Designing an antibody against a GYD family protein

The target is a GYD family protein, or possibly one domain of it. Its binding site is mostly helical and mixes charged, polar and hydrophobic side chains.

Target sequence: MPHYVALLNWTEQGIRSVKETVKRAENAKAMARKLGGKLDVWYTMGKHDIVSIIEMPSDEAYNKFAVWLGSQGNVRTTTLKAWPQEEMSKIIDGLP

The binder is an antibody Fv, with its heavy chain (HC) and light chain (LC) each numbered sequentially.

Starting design: VH: EVQLQQSGAELVKAGASVKLSCPASGLTFDEDEFHWVKQRPEQGLEWIGRIKPKNGSTKFDPKFQGKATITADTSSNTAYLQLSSLTSEDTAVYYCARVDESLDVYWGQGTTLTVSS VL: DIQMTQSSSSFSVSLGDRVTITCKATEDVFGMVAWYQQKPGSAPRLLISGALIRETGVPSRFSGSGSGKDYTLSITSLQTEDVATYYCQQFHTDVYTFGGGTKLEIK

In silico complex, binder last:
């Protein structure tokens, strides 16, 4: 199953309503599951406000999730497509 | 797949109580939520409340507090709605609905309750 | 608790029309809105979840939109089987609430 790392920053709306963040995250986890995936949420200190590890059955499912999340206006997302170590090992094994 | 097969129609006298059942087939009964929805003849949908069978936690719309009791029996995979002190205002179709962690919703066929004078 | 208002209780429509049904919440519901279709004698059918996501088996002529307090269900190229009552529902809070419903009637 494809993996993604989402790097998120609050929008102005998102930080003004920050008391809702835990509820919004639980809703986002439910929507990820609706799309066949799974979402972990970590609140971070530094350049980004939230880091998430996301599994989705396809890039299309991930894009639906990311668009849905962005449409709520609370976060901006930078996406990294990611490979767990086991998947990366298979890629390495395929090198000539 | 989970299937919700609600109990059959009920005719009950005003002042009595009734207990409607919603047996669920399929997986993980205790990991989901079971919701009850009222619909009076020619009227809209009214959410009554829900139960989380895993811990028995309930939540109700305030207008049904004291009227409705919601329970679940994990040994029989059945959710229940009990209505007390029945009046003509309680005449309606009562739906149960299962909501899983992915927000998929599975509806029962509805149970018609008729309250007679 | 959050109230959901559907401003129109009914629309008279013709086959092939584009129909737009609106739903307004008293507070932000953060996209946690469902749209249901109900035909007489049947249980409601979930069409749209999370304001935007069509359920499996729902025709592409149905679409949802909106954010904050304002949400919309659109039906393009209305078919005879789309004649029904449509309800919005918020599920953002622990006390779920339905809109009053919007009935589509053929002219």
């Amino acid at each position: 199953m494809p993996h993604y790392v989402a790097l998120l920053n609050w929008t102005e709306q998102g930080i003004r309503s920050v008391k809702e963040t835990v509820k919004r995250a639980e809703n986002a986890k439910a929507m990820a599951r609706k799309l066949g995936g799974k979402l972990d949420v970590w609140y971070t200190m530094g350049k980004h406000d939230i880091v998430s590890i996301i599994e989705m059955p396809s890039d299309e499912a991930y894009n639906k999730f990311a668009v849905w999340l962005g449409s709520q206006g609370n976060v901006r997302t930078t996406t990294l497509k990611a490979w767990p170590q086991e998947e990366m090992s298979k890629i390495i094994d395929g090198l000539p | 797949e989970v299937q919700l097969q609600q109990s059959g129609a009920e005719l009950v006298k005003a002042g009595a109580s009734v207990k409607l059942s919603c047996p669920a087939s399929g997986l993980t009964f205790d990991e989901d939520e079971f919701h009850w929805v009222k619909q009076r003849p020619e009227q809209g949908l009214e959410w009554i409340g829900r139960i989380k069978p895993k811990n028995g936690s309930t939540k109700f719309d305030p207008k049904f507090q004291g009227k409705a009791t919601i329970t679940a029996d994990t040994s029989s995979n059945t959710a229940y709605l009990q209505l007390s002190s029945l009046t003509s205002e309680d005449t309606a179709v009562y739906y149960c609905a299962r909501v899983d962690e992915s927000l998929d919703v599975y509806w029962g066929q509805g149970t018609t309750l008729t309250v007679s004078s | 608790d959050i109230q959901m208002t559907q401003s129109s209780s009914s629309f008279s429509v013709s086959l092939g029309d584009r129909v737009t049904i609106t739903c307004k919440a008293t507070e932000d519901v953060f996209g946690m809105v469902a749209w249901y279709q109900q035909k007489p004698g049947s249980a409601p059918r979930l069409l749209i979840s999370g304001a935007l996501i069509r359920e499996t088996g729902v025709p592409s002529r149905f679409s949802g939109s909106g954010s904050g307090k304002d949400y919309t269900l659109s039906i393009t190229s209305l078919q005879t089987e789309d004649v029904a009552t449509y309800y919005c529902q918020q599920f953002h809070t622990d006390v779920y609430t339905f809109g009053g419903g919007t009935k589509l009637e053929i002219k």

Every structure and binding effect here is predicted by computer, and none is measured. Each trial mutates the best design so far, called the reference.

What happens when the starting design takes HC E101L and L103F with LC F30Y and G50R? The set is expected to hurt badly. In the reference, these positions contact the target's Arg33, Ala30, Arg24 and Trp68, respectively. The variant cannot be placed reliably, so no new contacts explain the loss.

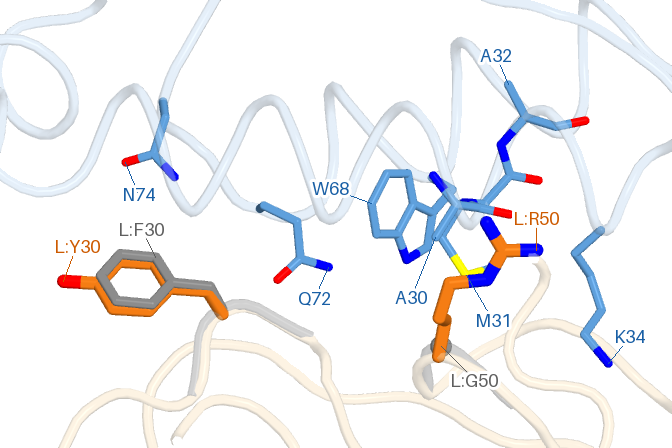
LC F30Y and G50R overlaid on the reference pose, with old side chains gray, new ones orange and target residues, including Trp68 and Asn74, blue. Throughout, dashed lines are the polar contacts of just the one model drawn; only those that persist from model to model count as bonds in the text.

How do HC S102R and L103Y fare with LC G31A and G50S? They come out far behind in the prediction, with no dependable pose. Both LC glycines made backbone hydrogen bonds, to target Gln72 and Trp68, and such close approaches may leave little room for side chains.

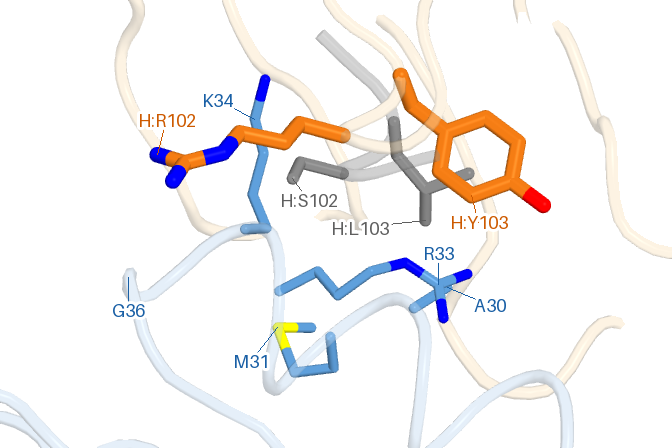
HC L103Y and S102R near target Ala30, Arg33 and Lys34.

What about just LC F30L and G50D? The calculation strongly disfavors the pair, and the binding geometry is again uncertain. Leucine removes a ring that lay against target Arg24, while aspartate may force a charge against Trp68. Every trial so far replaces LC Gly50, making that change a suspect.

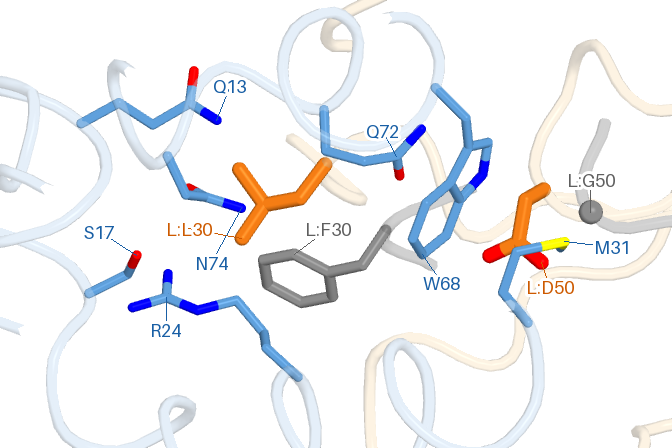
LC F30L and G50D near target Arg24, Met31 and Trp68.

Where does HC E101L lead alongside LC F30Q, E55D and H92W? This combination is expected to help greatly and becomes the reference. LC His92 only grazed target Glu20 and Lys23, whereas tryptophan lies against both and Arg24, adding a backbone hydrogen bond to Lys23. Its broad ring plausibly suits the hydrocarbon stems of these charged residues.

HC Leu101 trades a salt bridge with target Arg33 for packing and a backbone hydrogen bond. LC Gln30 hydrogen-bonds to target Asn74 in place of phenylalanine's contact with Arg24. The shorter LC Asp55 keeps the salt bridge to target Lys34 but no longer packs there, while LC Ser49 and Ile53 now do. The gain belongs to the four mutations together.

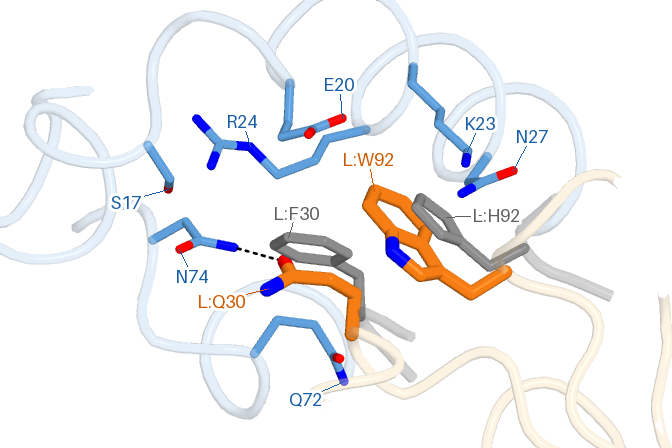
LC F30Q and H92W near target Glu20, Lys23, Arg24 and Asn74.

What follows from adding HC S102W and LC L52I, D55Q and W92Q? The variant falls far behind in the prediction and has no trustworthy pose. It gives up the charge that paired with target Lys34 and the ring that covered Lys23, either of which could matter.

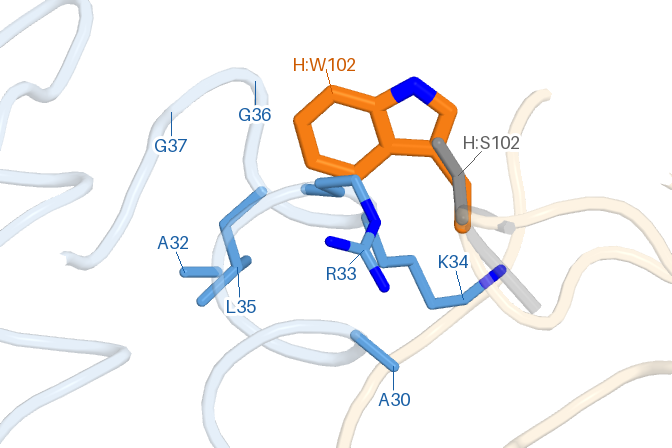
HC S102W overlaid on the reference pose near target Arg33 and Lys34.

How does the calculation treat LC S49G and T93S? It strongly disfavors them. LC Ser49, a framework residue, rested against target Lys34, while glycine merely brushes Met31. LC position 93 hardly reaches target Lys23 either way, so losing Ser49 seems the likelier cause.

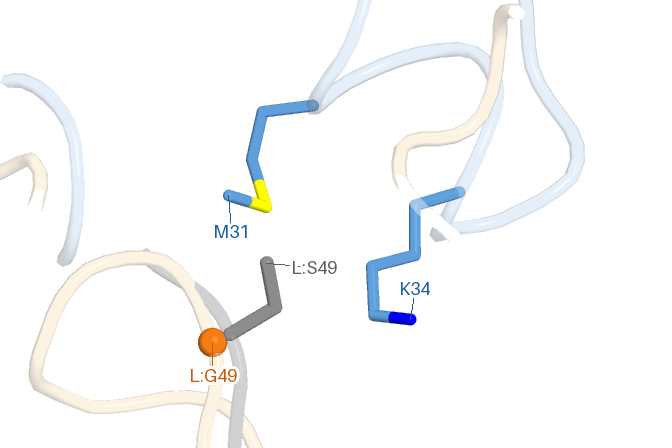
LC S49G near target Met31 and Lys34.

What if HC S102R and L103Y are paired with LC L52I and D55Y? They are expected to hurt severely, and no reliable pose emerges. Adding arginine and removing aspartate near the target's positive Arg33 and Lys34 may be a poor electrostatic match.

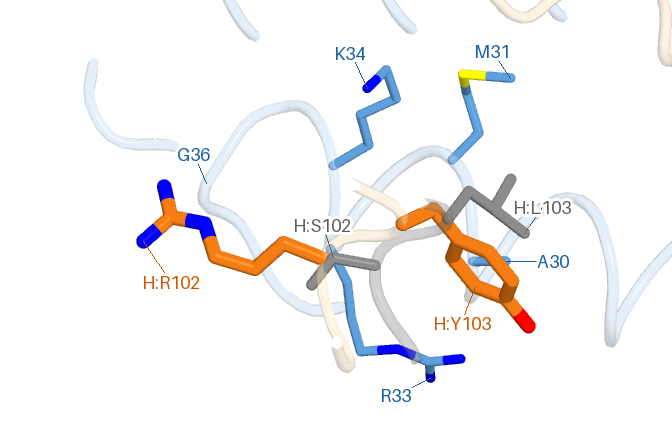
HC L103Y and S102R beside target Ala30, Arg33 and Lys34.

How do HC L101S and S102Q do with LC L52V and I53K? They come out far behind in the prediction, with the pose unresolved. LC Ile53 nestled against target Met31, Lys34 and Leu35, where a lysine would probably meet both greasy surface and a like charge.

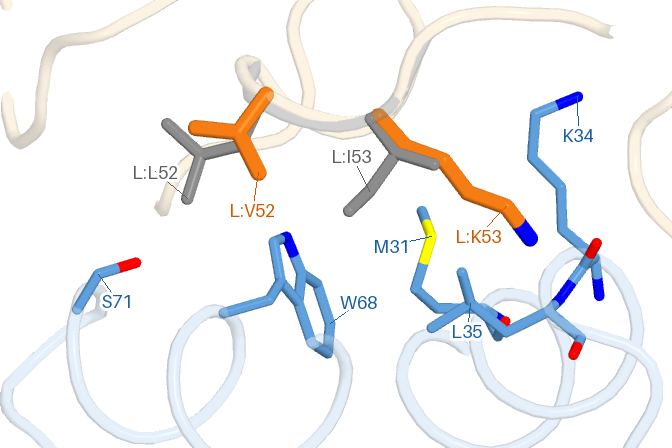
LC I53K and L52V overlaid on the reference pose near target Met31, Leu35 and Trp68.

Suppose HC L101E and LC Q30F and D55E restore starting residues, alongside LC W92N: what then? The calculation heavily disfavors this set. LC Asn92 scarcely meets target Lys23, and HC Glu101 keeps its backbone bond to target Arg33 but loses the packing. New contacts, including LC Phe30 against target Ser17, Glu20 and Arg24, apparently do not compensate.

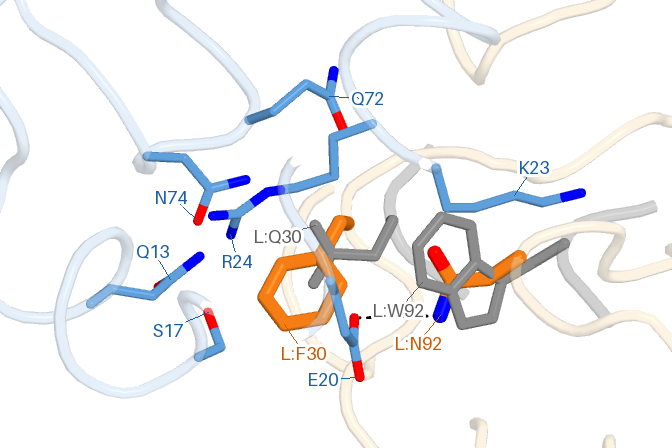
LC Q30F and W92N near target Ser17, Glu20, Lys23 and Arg24.

What do HC S102A and D104N do? They come out ahead in the prediction, and both join the reference. Alanine sits against target Arg33 as serine did, and asparagine replaces a salt bridge to Lys34 with a hydrogen bond. These contacts do not explain the gain, though less polar groups may cost less to pull out of water.

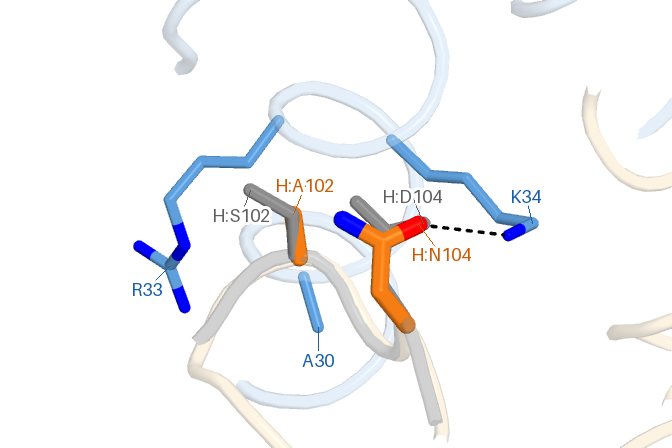
HC S102A and D104N near target Ala30, Arg33 and Lys34.

How does this reference respond to HC D30E, L101E and A102S with LC W92N? The mutations are expected to hurt greatly. LC Asn92 hydrogen-bonds to target Lys23 and Asn27, but packing disappears at LC positions 92 and 49 and HC position 101. HC position 30 has no steady contact either way. Hydrogen bonds alone seem a poor substitute for covered surface.

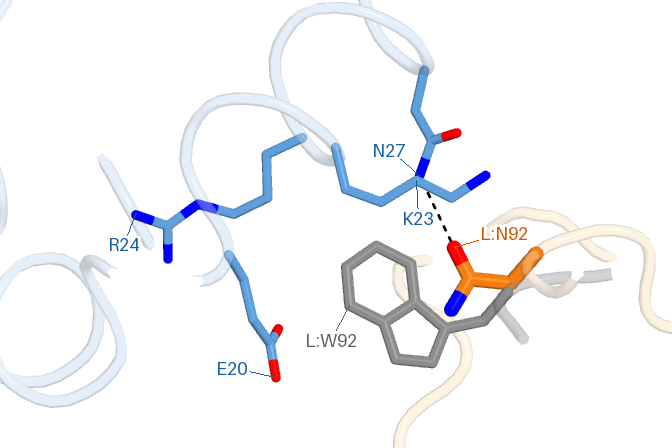
LC W92N near target Glu20, Lys23, Arg24 and Asn27.

What comes of HC A102S with LC D55E? The pair is disfavored by the calculation. Serine still lies against target Arg33 and glutamate still pairs with Lys34, so the contacts leave the loss unexplained.

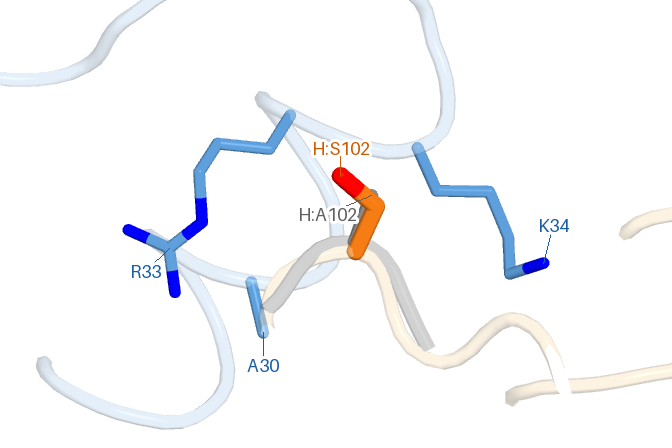
HC A102S near target Ala30, Arg33 and Lys34.

And HC L103A and N104H with LC S49H and D55E? These come out behind in the prediction. HC Ala103 exchanges packing against target Ala30 for a backbone hydrogen bond to Lys34. LC His49 and Glu55 still engage that lysine, but HC His104 only skims it and LC Ile53 loses touch with it, suggesting a looser fit.

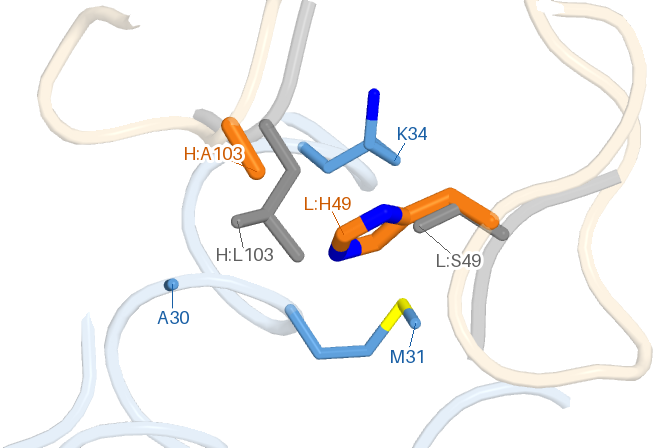
HC L103A and LC S49H near target Ala30, Met31 and Lys34.

Which way do HC S57D and LC W92Y move the design? They put it far behind in the prediction. Tyrosine keeps the contacts with target Lys23 and hydrogen-bonds to Glu20, but no longer packs against Glu20 or Arg24. LC Met32 also loses target Trp68. Since HC position 57 makes no steady contact, the smaller ring is the more probable cause.

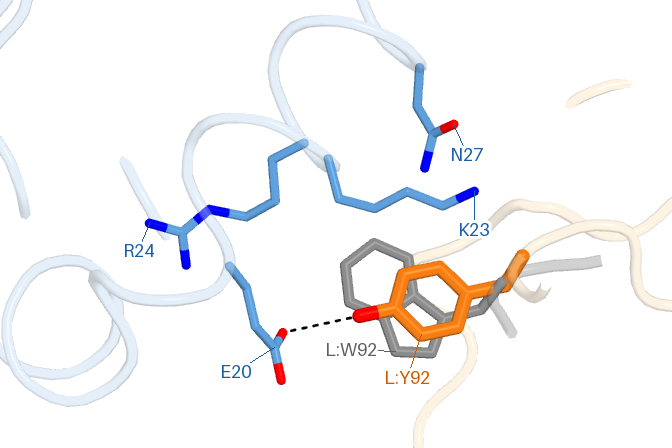
LC W92Y near target Glu20, Lys23 and Arg24.

What is the effect of HC A102N with LC S49P, G50R and I53E? The calculation strongly disfavors them and cannot settle on a pose. Proline may distort the backbone, arginine may crowd target Trp68, and glutamate replaces a hydrophobic side chain that touched Met31, Lys34, Leu35 and Trp68.

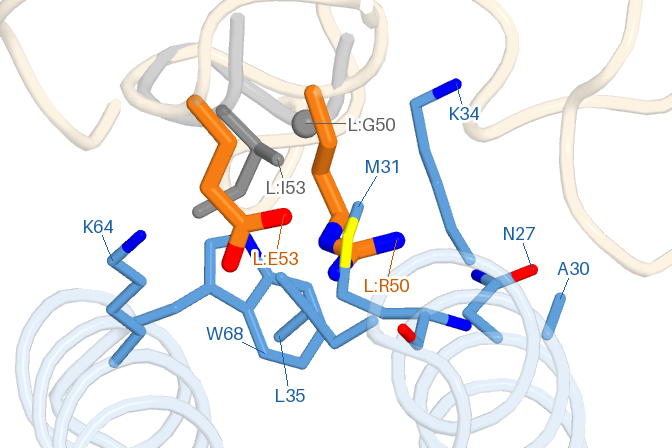
LC G50R and I53E overlaid on the reference pose near target Met31, Leu35 and Trp68.

How about HC L101T with LC Q30L, G50V and L52D? These are expected to hurt badly, and the placement is uncertain. Leucine cannot make glutamine's side-chain hydrogen bond to target Asn74, and aspartate is probably a poor replacement for LC Leu52 against target Trp68.

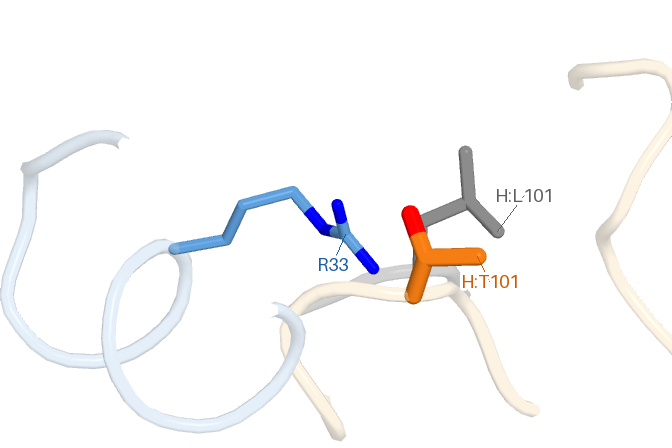
HC L101T overlaid on the reference pose beside target Arg33.

What happens with LC R54L and Y96R? The variant comes out about level in the prediction, so the reference stays. Neither position steadily contacts the target before or after, which may explain the tolerance.

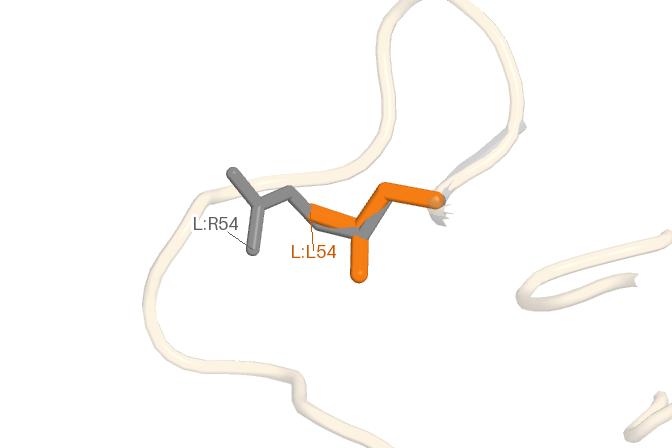
LC R54L, with no target residue close enough to be drawn.

The best design carries HC E101L, S102A and D104N with LC F30Q, E55D and H92W. It comes out far ahead of the start in the prediction, with moderate confidence in the modelled interface.

Final design: VH: EVQLQQSGAELVKAGASVKLSCPASGLTFDEDEFHWVKQRPEQGLEWIGRIKPKNGSTKFDPKFQGKATITADTSSNTAYLQLSSLTSEDTAVYYCARVDLALNVYWGQGTTLTVSS VL: DIQMTQSSSSFSVSLGDRVTITCKATEDVQGMVAWYQQKPGSAPRLLISGALIRDTGVPSRFSGSGSGKDYTLSITSLQTEDVATYYCQQFWTDVYTFGGGTKLEIK

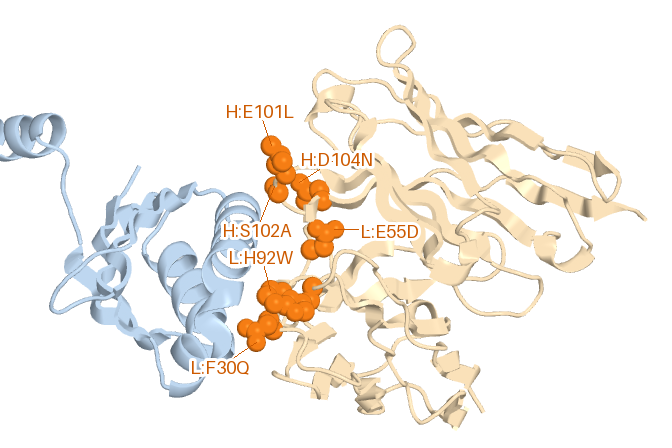
The final complex, with the target pale blue, the binder pale orange and mutated side chains as orange spheres.

So what does this target want? No mutation is tested alone, so each preference is an inference. The predictions favor packing against its long charged side chains: tryptophan at LC 92 across target Glu20, Lys23 and Arg24, and leucine at HC 101 with a small alanine at HC 102 against target Arg33. Around target Lys34 they favor compact polar partners, namely LC Asp55, LC Ser49 and HC Asn104.

They also favor keeping hydrophobic LC Met32, Leu52 and Ile53 around target Trp68, and HC Leu103 on target Ala30. Hydrogen bonds from LC Gln30, Gly31 and Gly50 reach target Asn74, Gln72 and Trp68, respectively. The predictions argue against giving LC Gly50 a side chain, shrinking LC Trp92, removing the side chain of LC Ser49, charging LC positions 52 or 53, or adding bulk at HC 102.